# A Minibinder for a Streptomyces Metalloprotease

A tryptophan on a strand of the target, a matrixin family metalloprotease from *Streptomyces hydrogenans*, provides the resting place for a loop of a 92-residue minibinder.

Target sequence: MYVVQERADGTVHTSIYEPAAGVTPDELRASLRRQGIRGVQDAEPTAAAGIGTLGCSPVVGTASALCGAKWSYGAYNDPQVYFLDHTSDSWPVSDAQVDWYQSPGIDAYYRWYTAGCPSGRHCVHTYSGSYGTDWYGQTSYTTSGGYFVDGSVVVRLNDQVTPNTYAARRSVACHEMGHALGLDHNGSTNSCMSVPEFPQHPSSQDYSVLNLLYPKAGT

Starting binder sequence: MKELEEIESYAEKLIKKEISGEEFLKFLKEDAKKNGNKKLYKYLKELESGKKYPKRYIKSFKDPEKLPYVVGNLLNELIVLNEEIREEEKKQ

The two are predicted to dock like this:
């Protein structure tokens, strides 16, 4: 479920919400609109709201990339991304990072938040907390020219509704962190990028999308 | 460069289970001390104690399936902290 807001400076702010059990997408949209949130989308965007030249490609089987949202390479052959872990110990963020560390095309690292964001690298602030009853997790970000804006990429993991089990919390962490690498939802129930049933790991097609989304610099 | 080769050799021993995670952390800590890398030494000392980090992350150094990846994170931290030291030396 997507919320997209174009700003006057040409940047785009996006929030992706995963509806909780028993909450339909329409119920979530209505709830967000009642809270005064603007830009609530009626359908999944097929291209980033006319922003950037990056589309929803690549697609591999049921896996795909976000529209107009990826990391820049900086000075490196692959984008360097750190998940800064602000979560409580009930959220297995470091375990989910083990999966994303294995990503081709992008280097996904782990830091406990007190170490801060390394200079010249990208960071994702990963929080847990009580965010109401409507959604399990959220990834939000600002993009400029189809690239994530440093300092804007945030994952929120919801203590209030996500079952306090390893499987559920591993799955929600994996899912939201995958969005922060540039992945869209996967229709396959064996991928943590799917919406239901708490699959705990990326699929091979998710990794293939990342490999195509982030070719080695100069290729 | 010889220092990086030694570290990589120890990381391979750890992956092959020829040394423990505790032995690997001790090696890195002593190497950081020898090379005057105070930020890395402090980081490794805190990690070894386990007091300032999530218990789940600390336990990963004893899990053979997670170990190559947490070692990968740690080796990358070496690179980052060494870059920070060299940037500070340029300001002298």
């Amino acid at each position: 479920m997507y919320v997209v807001q174009e700003r006057a400076d040409g940047t785009v702010h996006t929030s992706i919400y995963e509806p909780a059990a028993g909450v339909t997408p329409d119920e979530l949209r209505a709830s967000l609109r009642r809270q005064g949130i603007r830009g609530v989308q009626d359908a999944e965007p097929t291209a980033a709201a006319g922003i950037g030249t990056l589309g929803c490609s690549p697609v591999v089987g049921t896996a795909s990339a976000l529209c107009g949202a990826k990391w820049s390479y900086g000075a490196y052959n692959d984008p360097q991304v750190y998940f800064l872990d602000h979560t409580s110990d009930s959220w297995p963020v470091s375990d989910a990072q083990v999966d994303w560390y294995q990503s081709p095309g992008i280097d996904a690292y782990y830091r406990w938040y007190t170490a801060g964001c390394p200079s010249g690298r990208h960071c994702v602030h990963t929080y847990s907390g009580s965010y109401g009853t409507d959604w399990y997790g959220q990834t939000s970000y600002t993009t400029s020219g189809g690239y994530f804006v440093d300092g804007s990429v945030v994952v929120r993991l919801n203590d209030q509704v996500t079952p306090n089990t390893y499987a559920a919390r591993r799955s929600v962490a994996c899912h939201e962190m995958g969005h922060a690498l540039g992945l869209d939802h996967n229709g396959s129930t064996n991928s943590c990028m799917s919406v239901p049933e708490f699959p705990q790991h990326p699929s091979s097609q998710d990794y293939s999308v990342l490999n195509l989304l982030y070719p080695k610099a100069g290729t | 460069m010889k220092e990086l080769e030694e570290i990589e050799s120890y990381a391979e021993k750890l992956i092959k289970k020829e040394i423990s995670g505790e032995e690997f952390l001790k090696f890195l800590k002593e190497d950081a001390k020898k090379n005057g890398n105070k930020k890395l030494y402090k980081y490794l000392k805190e990690l070894e104690s386990g007091k300032k980090y999530p218990k789940r992350y600390i336990k990963s150094f004893k899990d053979p399936e997670k170990l190559p990846y947490v070692v990968g994170n740690l080796l990358n931290e070496l690179i980052v902290l060494n870059e920070e030291i060299r940037e500070e030396e340029k300001k002298q």

That tryptophan is Trp112, and the binder loop comprises Lys52, Tyr53 and Pro54. The binder's helix 4 lies near target Pro92 and Asp95, while its helix 5 runs past target Val98 and Tyr101 toward Arg111 and Pro118.

All structures and binding outcomes here are computed rather than measured. Each design is compared with the working design, the best so far, and its changes carry forward only if it does better.

## Helices 4 and 5

The first design makes the change Lys55→Ser in helix 4, where lysine only grazes target Asp89. The variant is predicted to associate about as readily as the starting binder. Serine also grazes Asp89, suggesting that this side chain contributes little.

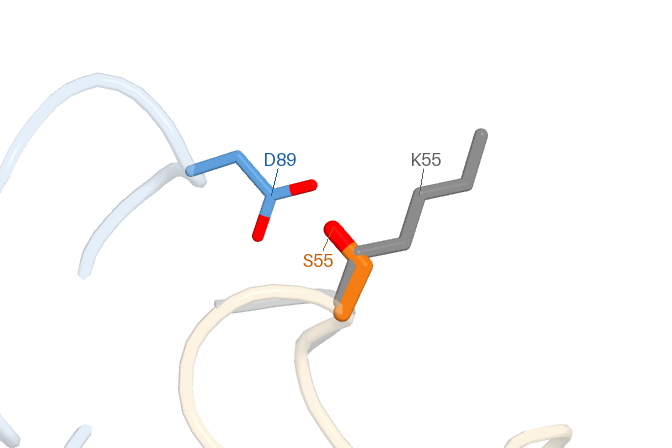
Lys55→Ser beside target Asp89, with the old side chain gray, the new one orange and the target blue. Only one of the repeated predictions is pictured each time, with dashes for its possible hydrogen bonds; the text counts only contacts that most of the models share.

Arg56→Asn replaces an arginine that forms a salt bridge with target Asp95, hydrogen-bonds to the Asp89 backbone and lies against Pro92 and Tyr166. Modelled binding appears essentially unaffected. Asparagine keeps only the Pro92 contact, so the arginine's polar bonds may bring little net benefit.

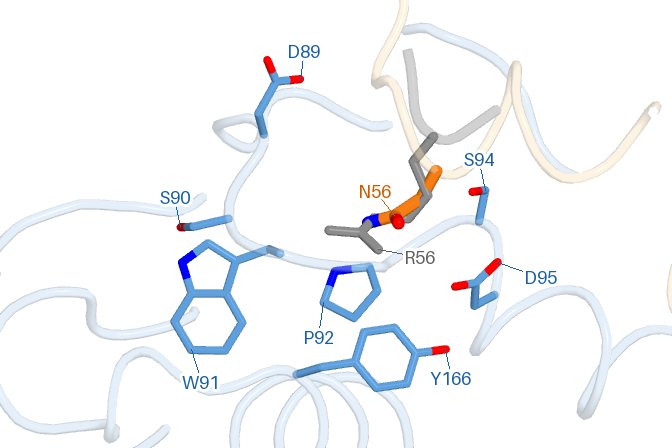
Arg56→Asn among target Asp89, Pro92, Asp95 and Tyr166.

Glu77→Pro removes a helix 5 glutamate that pairs with target Arg111. The prediction is a large setback, with no reliable bound arrangement. Proline cannot form the salt bridge and lacks the amide hydrogen a helix needs; either loss could be responsible.

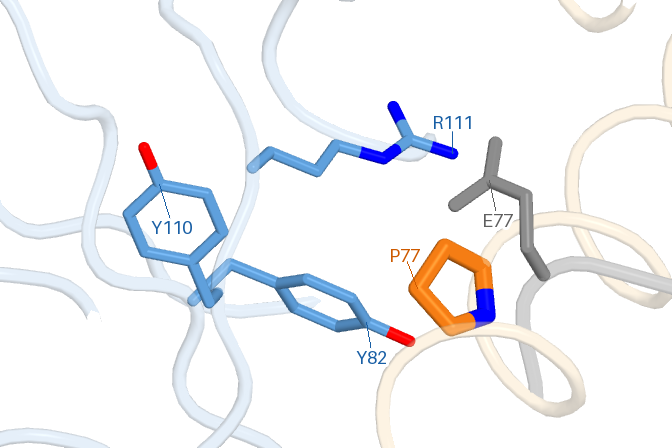
Glu77→Pro near target Tyr82, Tyr110 and Arg111.

Arg56→Ile and Tyr57→Arg together replace the arginine paired with target Asp95 and a tyrosine resting on Ser94 and Tyr110. This binder is expected to bind far less strongly, and its placement is uncertain. Since position 56 tolerates asparagine, suspicion falls on the lost tyrosine ring, though isoleucine may share the blame.

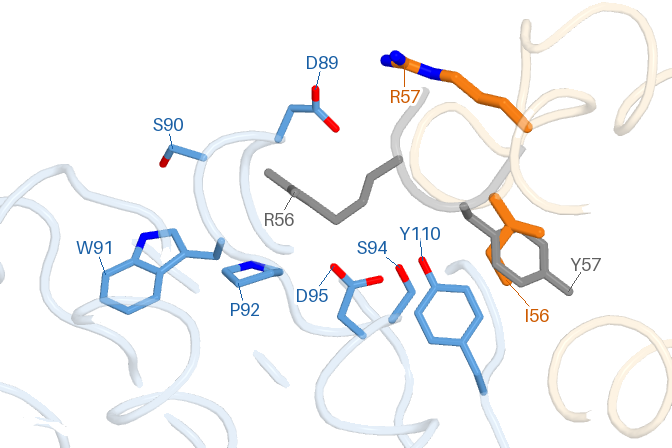
Arg56→Ile and Tyr57→Arg, laid onto the earlier design's pose, near target Pro92, Ser94, Asp95 and Tyr110.

Ser60→Arg lengthens a helix 4 residue that just reaches target Asp95. Once it is made, the computed interaction stays about as strong. Arg60 bridges to Asp95 and meets target Ser94, but binder Arg56 rearranges its contacts and Lys52 loses its backbone bond to target Trp112. Gains and losses may cancel.

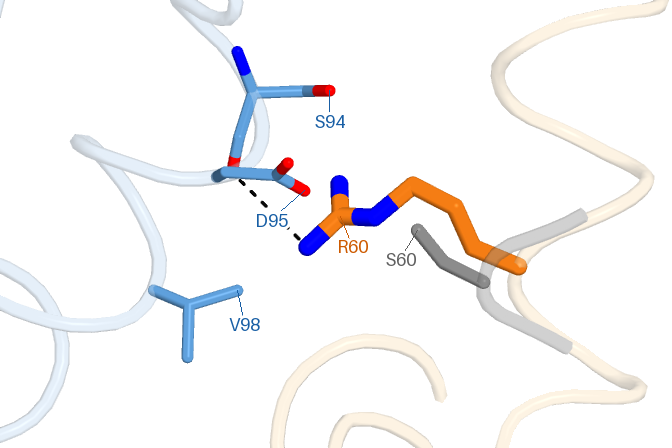
Ser60→Arg beside target Ser94, Asp95 and Val98.

## Around the target's Asp95 helix

Lys66→Tyr and Asn73→Ile both fall in helix 5. The lysine forms a salt bridge with target Asp95, and the asparagine hydrogen-bonds to target Gln97 and the Tyr110 backbone. Predicted binding holds. Tyr66 lies against target Asp95 and Val98 and hydrogen-bonds to Tyr166 and Arg170, while Ile73 meets target Tyr101, plausibly making up for the lost bonds.

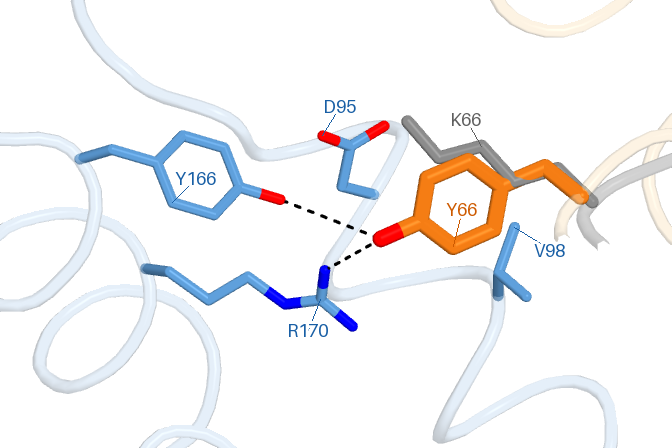
Lys66→Tyr among target Asp95, Val98, Tyr166 and Arg170.

Tyr53→Lys and Lys66→Ile replace the loop's ring against target Trp112 and the positive charge paired with Asp95. The variant is predicted to associate far less readily, and no dependable complex emerges. Losing aromatic packing and a salt bridge at once may be too costly, but their shares cannot be separated.

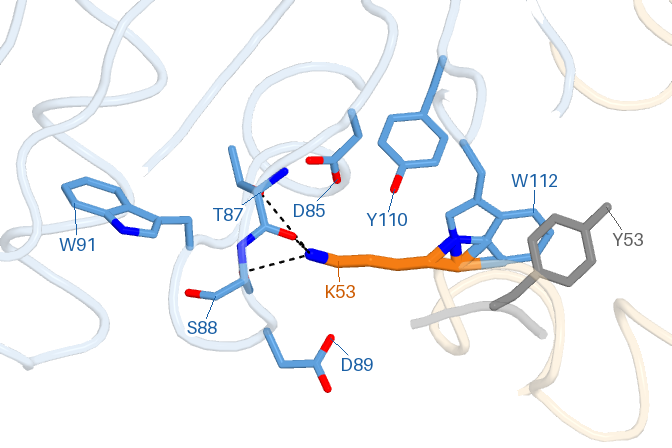
Tyr53→Lys near target Trp91, Tyr110 and Trp112.

Ser60→Asp, at the fringe of target Asp95, accompanies Tyr69→Met, which removes a helix 5 ring that covers target Val98 and Tyr101 and hydrogen-bonds to Gln102. Modelled binding appears diminished. The binder shifts, with Met69 touching target Gln97, Val98 and Tyr101. Repulsion between Asp60 and target Asp95 is a likely cost, as is the missing Gln102 bond.

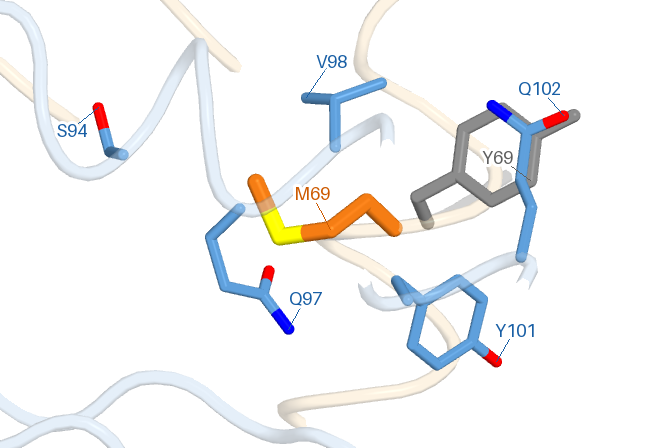
Tyr69→Met among target Gln97, Val98, Tyr101 and Gln102.

Lys66→Asp, made alone, reverses the charge of the residue bridging to target Asp95. The computed result is a severe setback, leaving no trustworthy binding mode. The earlier tyrosine variant manages without a positive charge here, so the likelier problem is an acid facing an acid.

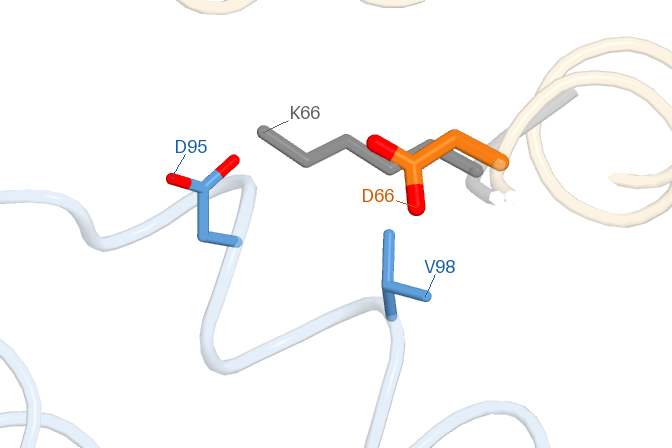
Lys66→Asp beside target Asp95 and Val98.

Arg56→Tyr puts a ring in place of the arginine spanning target Asp89, Pro92, Asp95 and Tyr166. The binder is predicted to bind more strongly and becomes the working design. Tyr56 nestles against target Trp91, Pro92 and Tyr166, while binder Lys55 and Tyr57 gain backbone hydrogen bonds to target Asp89 and Ser94, respectively. Although binder Asn73 loses its bond to Gln97, this ring-lined patch seems to suit tyrosine better than arginine or asparagine.

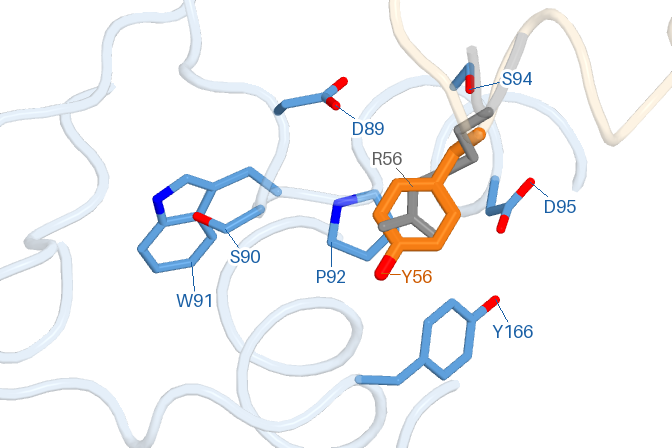
Arg56→Tyr among target Trp91, Pro92, Asp95 and Tyr166.

## Beside target Trp112 and Pro118

Lys52→Met alters the loop residue whose backbone hydrogen-bonds to target Trp112. With this change, the modelled interaction is badly undermined. Methionine keeps the bond and adds packing against Trp112, while binder Lys55 loses its bond to target Asp89 and helix 5 contacts reshuffle. These differences do not explain so large a drop.

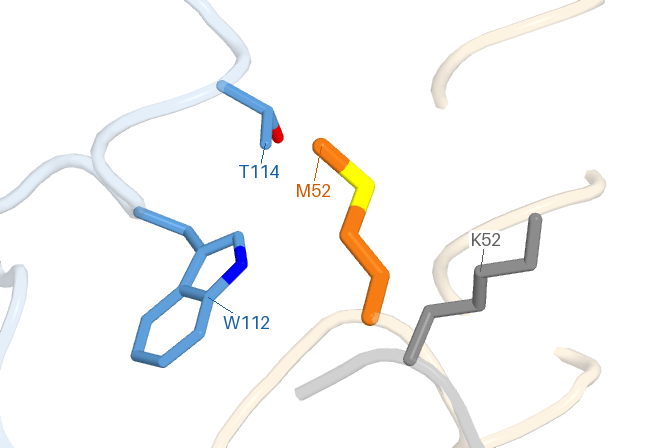
Lys52→Met beside target Trp112 and Thr114.

Val80→Arg replaces a small nonpolar helix 5 residue that sits on target Pro118. Predicted binding worsens sharply, and the binder cannot be placed with confidence. A long, positive side chain probably fits poorly so near target Arg111 and Arg121.

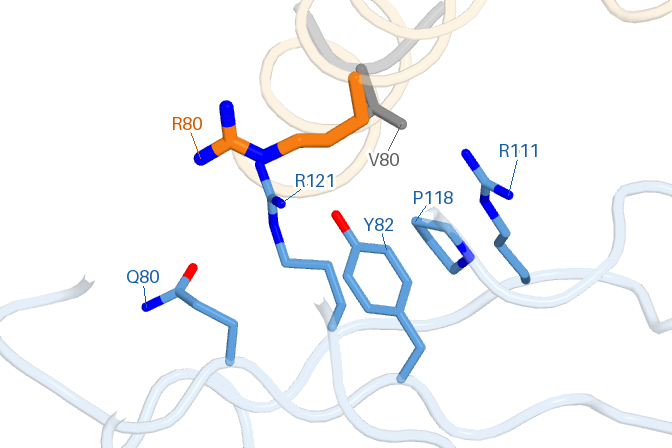
Val80→Arg near target Arg111, Pro118 and Arg121.

Val80→Ile alters the same Pro118 contact, and Leu81→Phe replaces a neighbor that only brushes target Arg111. The variant is expected to associate more readily, so both changes join Tyr56 in the working design. Ile80 reaches target Arg121 as well as Pro118, whereas Phe81 makes no lasting contact. Fuller packing by isoleucine is a plausible reason, but neither change is tested alone.

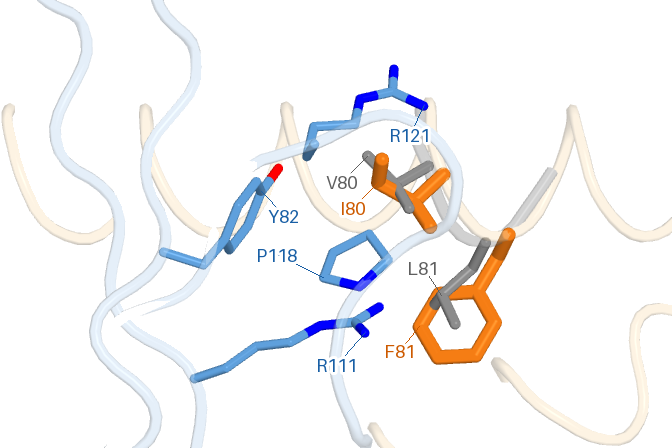
Val80→Ile and Leu81→Phe near target Tyr82, Arg111, Pro118 and Arg121.

## The middle of helix 5, the loop and the scaffold behind them

Tyr69→Ser removes the ring lying on target Val98, Tyr101 and Gln102, and Asn76→Gln extends a residue that hydrogen-bonds to target Tyr82 and touches Tyr109. Modelled binding appears enhanced, and both changes are kept. Ser69 still touches Val98 and Tyr101, and both it and binder Asn73 now hydrogen-bond to target Gln97. Gln76 bonds to Tyr109. Together the changes may give a better-matched polar network.

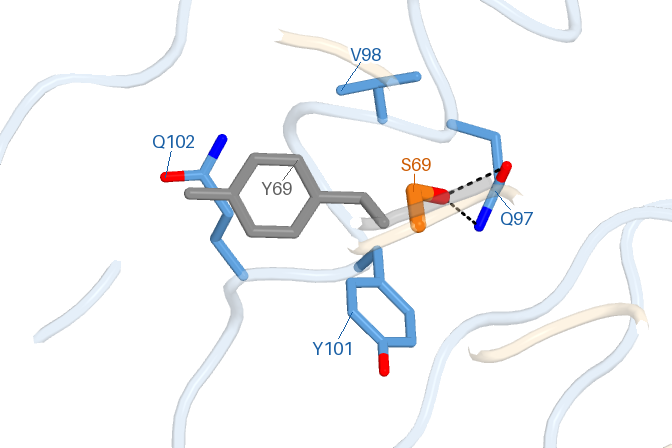
Tyr69→Ser among target Gln97, Val98, Tyr101 and Gln102.

Pro54→Lys replaces the loop proline resting on target Trp112, while Ser69→Tyr reverts the serine bonded to target Gln97. The prediction is a major setback. Lys54 still touches Trp112, and Tyr69 regains target Gln102, but the Gln97 bonds from binder positions 69 and 73 disappear. A looser loop, the broken network or both could be responsible.

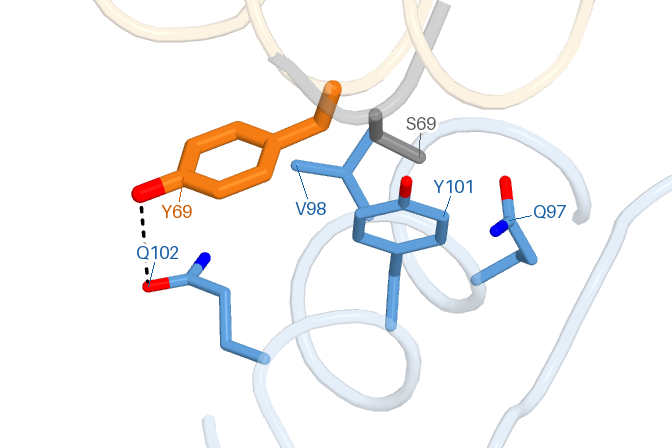
Ser69→Tyr among target Gln97, Val98, Tyr101 and Gln102.

Lys52→Pro again alters the residue whose backbone bonds to target Trp112. Bearing it, the binder is predicted to bind much less strongly. Proline loses that bond and merely skims target Trp112 and Thr114; binder Lys55 also lets go of target Asp89, and Tyr56 of Trp91. Since methionine fares badly even with the bond intact, the lysine itself may help position the loop and helix 4.

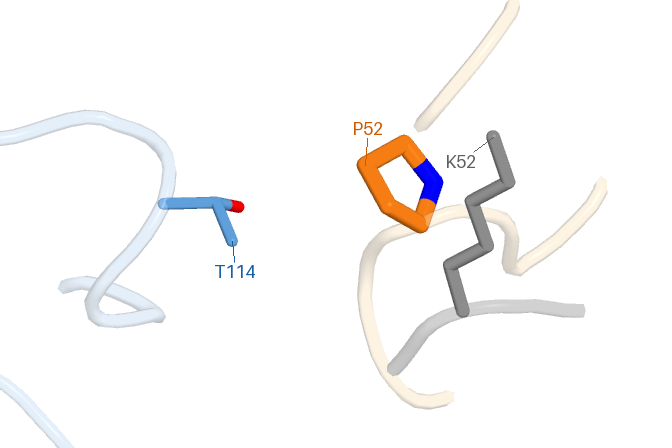
Lys52→Pro beside target Thr114.

Ala11→Leu enlarges a helix 1 residue that has no consistent contact with the target. The computed interaction is strengthened, and the change is kept. Leucine makes no such contact either, so the interface offers no explanation; it may steady the binder's own fold.

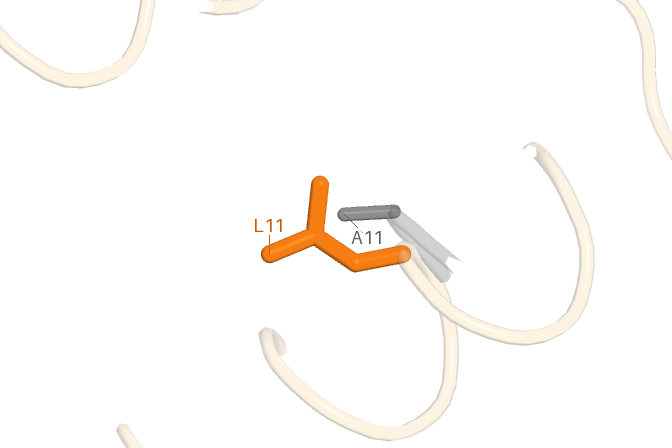
Ala11→Leu, with no target residue close enough to be drawn.

## The whole interface

The best design carries Ala11→Leu, Arg56→Tyr, Tyr69→Ser, Asn76→Gln, Val80→Ile and Leu81→Phe. Its predicted binding is far better than the starting binder's, and its interface is modelled with confidence.

Final binder sequence: MKELEEIESYLEKLIKKEISGEEFLKFLKEDAKKNGNKKLYKYLKELESGKKYPKYYIKSFKDPEKLPSVVGNLLQELIIFNEEIREEEKKQ

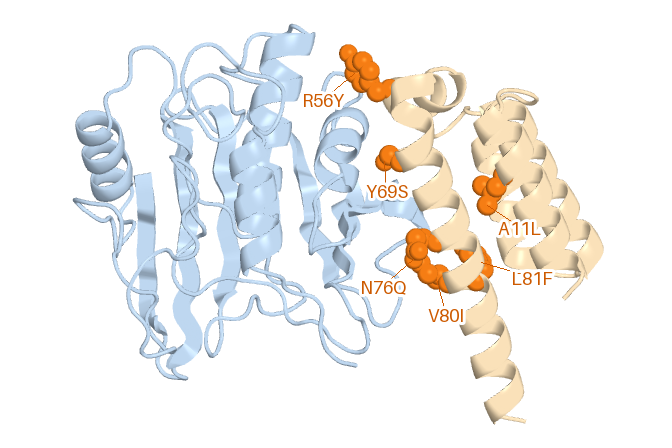
The final complex, with the target pale blue, the binder pale orange and the side chains that differ from the start as orange spheres.

The predictions favor a binder that keeps Lys52, Tyr53 and Pro54 against target Trp112, followed by aromatic rings at position 56, for target Trp91, Pro92 and Tyr166, and at 57, for target Ser94 and Tyr110.

Along helix 5, they favor lysine at 66 opposite target Asp95, small hydrogen-bonding residues at 69 and 73 for target Gln97, and glutamine at 76 for target Tyr109. A branched nonpolar residue at 80 covers target Pro118, and glutamates at 77 and 83 pair with target Arg111 and Arg121. Several of these preferences rest on paired changes, and position 83 is never varied.

The predictions disfavor acids facing target Asp95, arginine at binder position 80, proline at 77 within helix 5, and replacement of Lys52, even by a residue that adds a contact.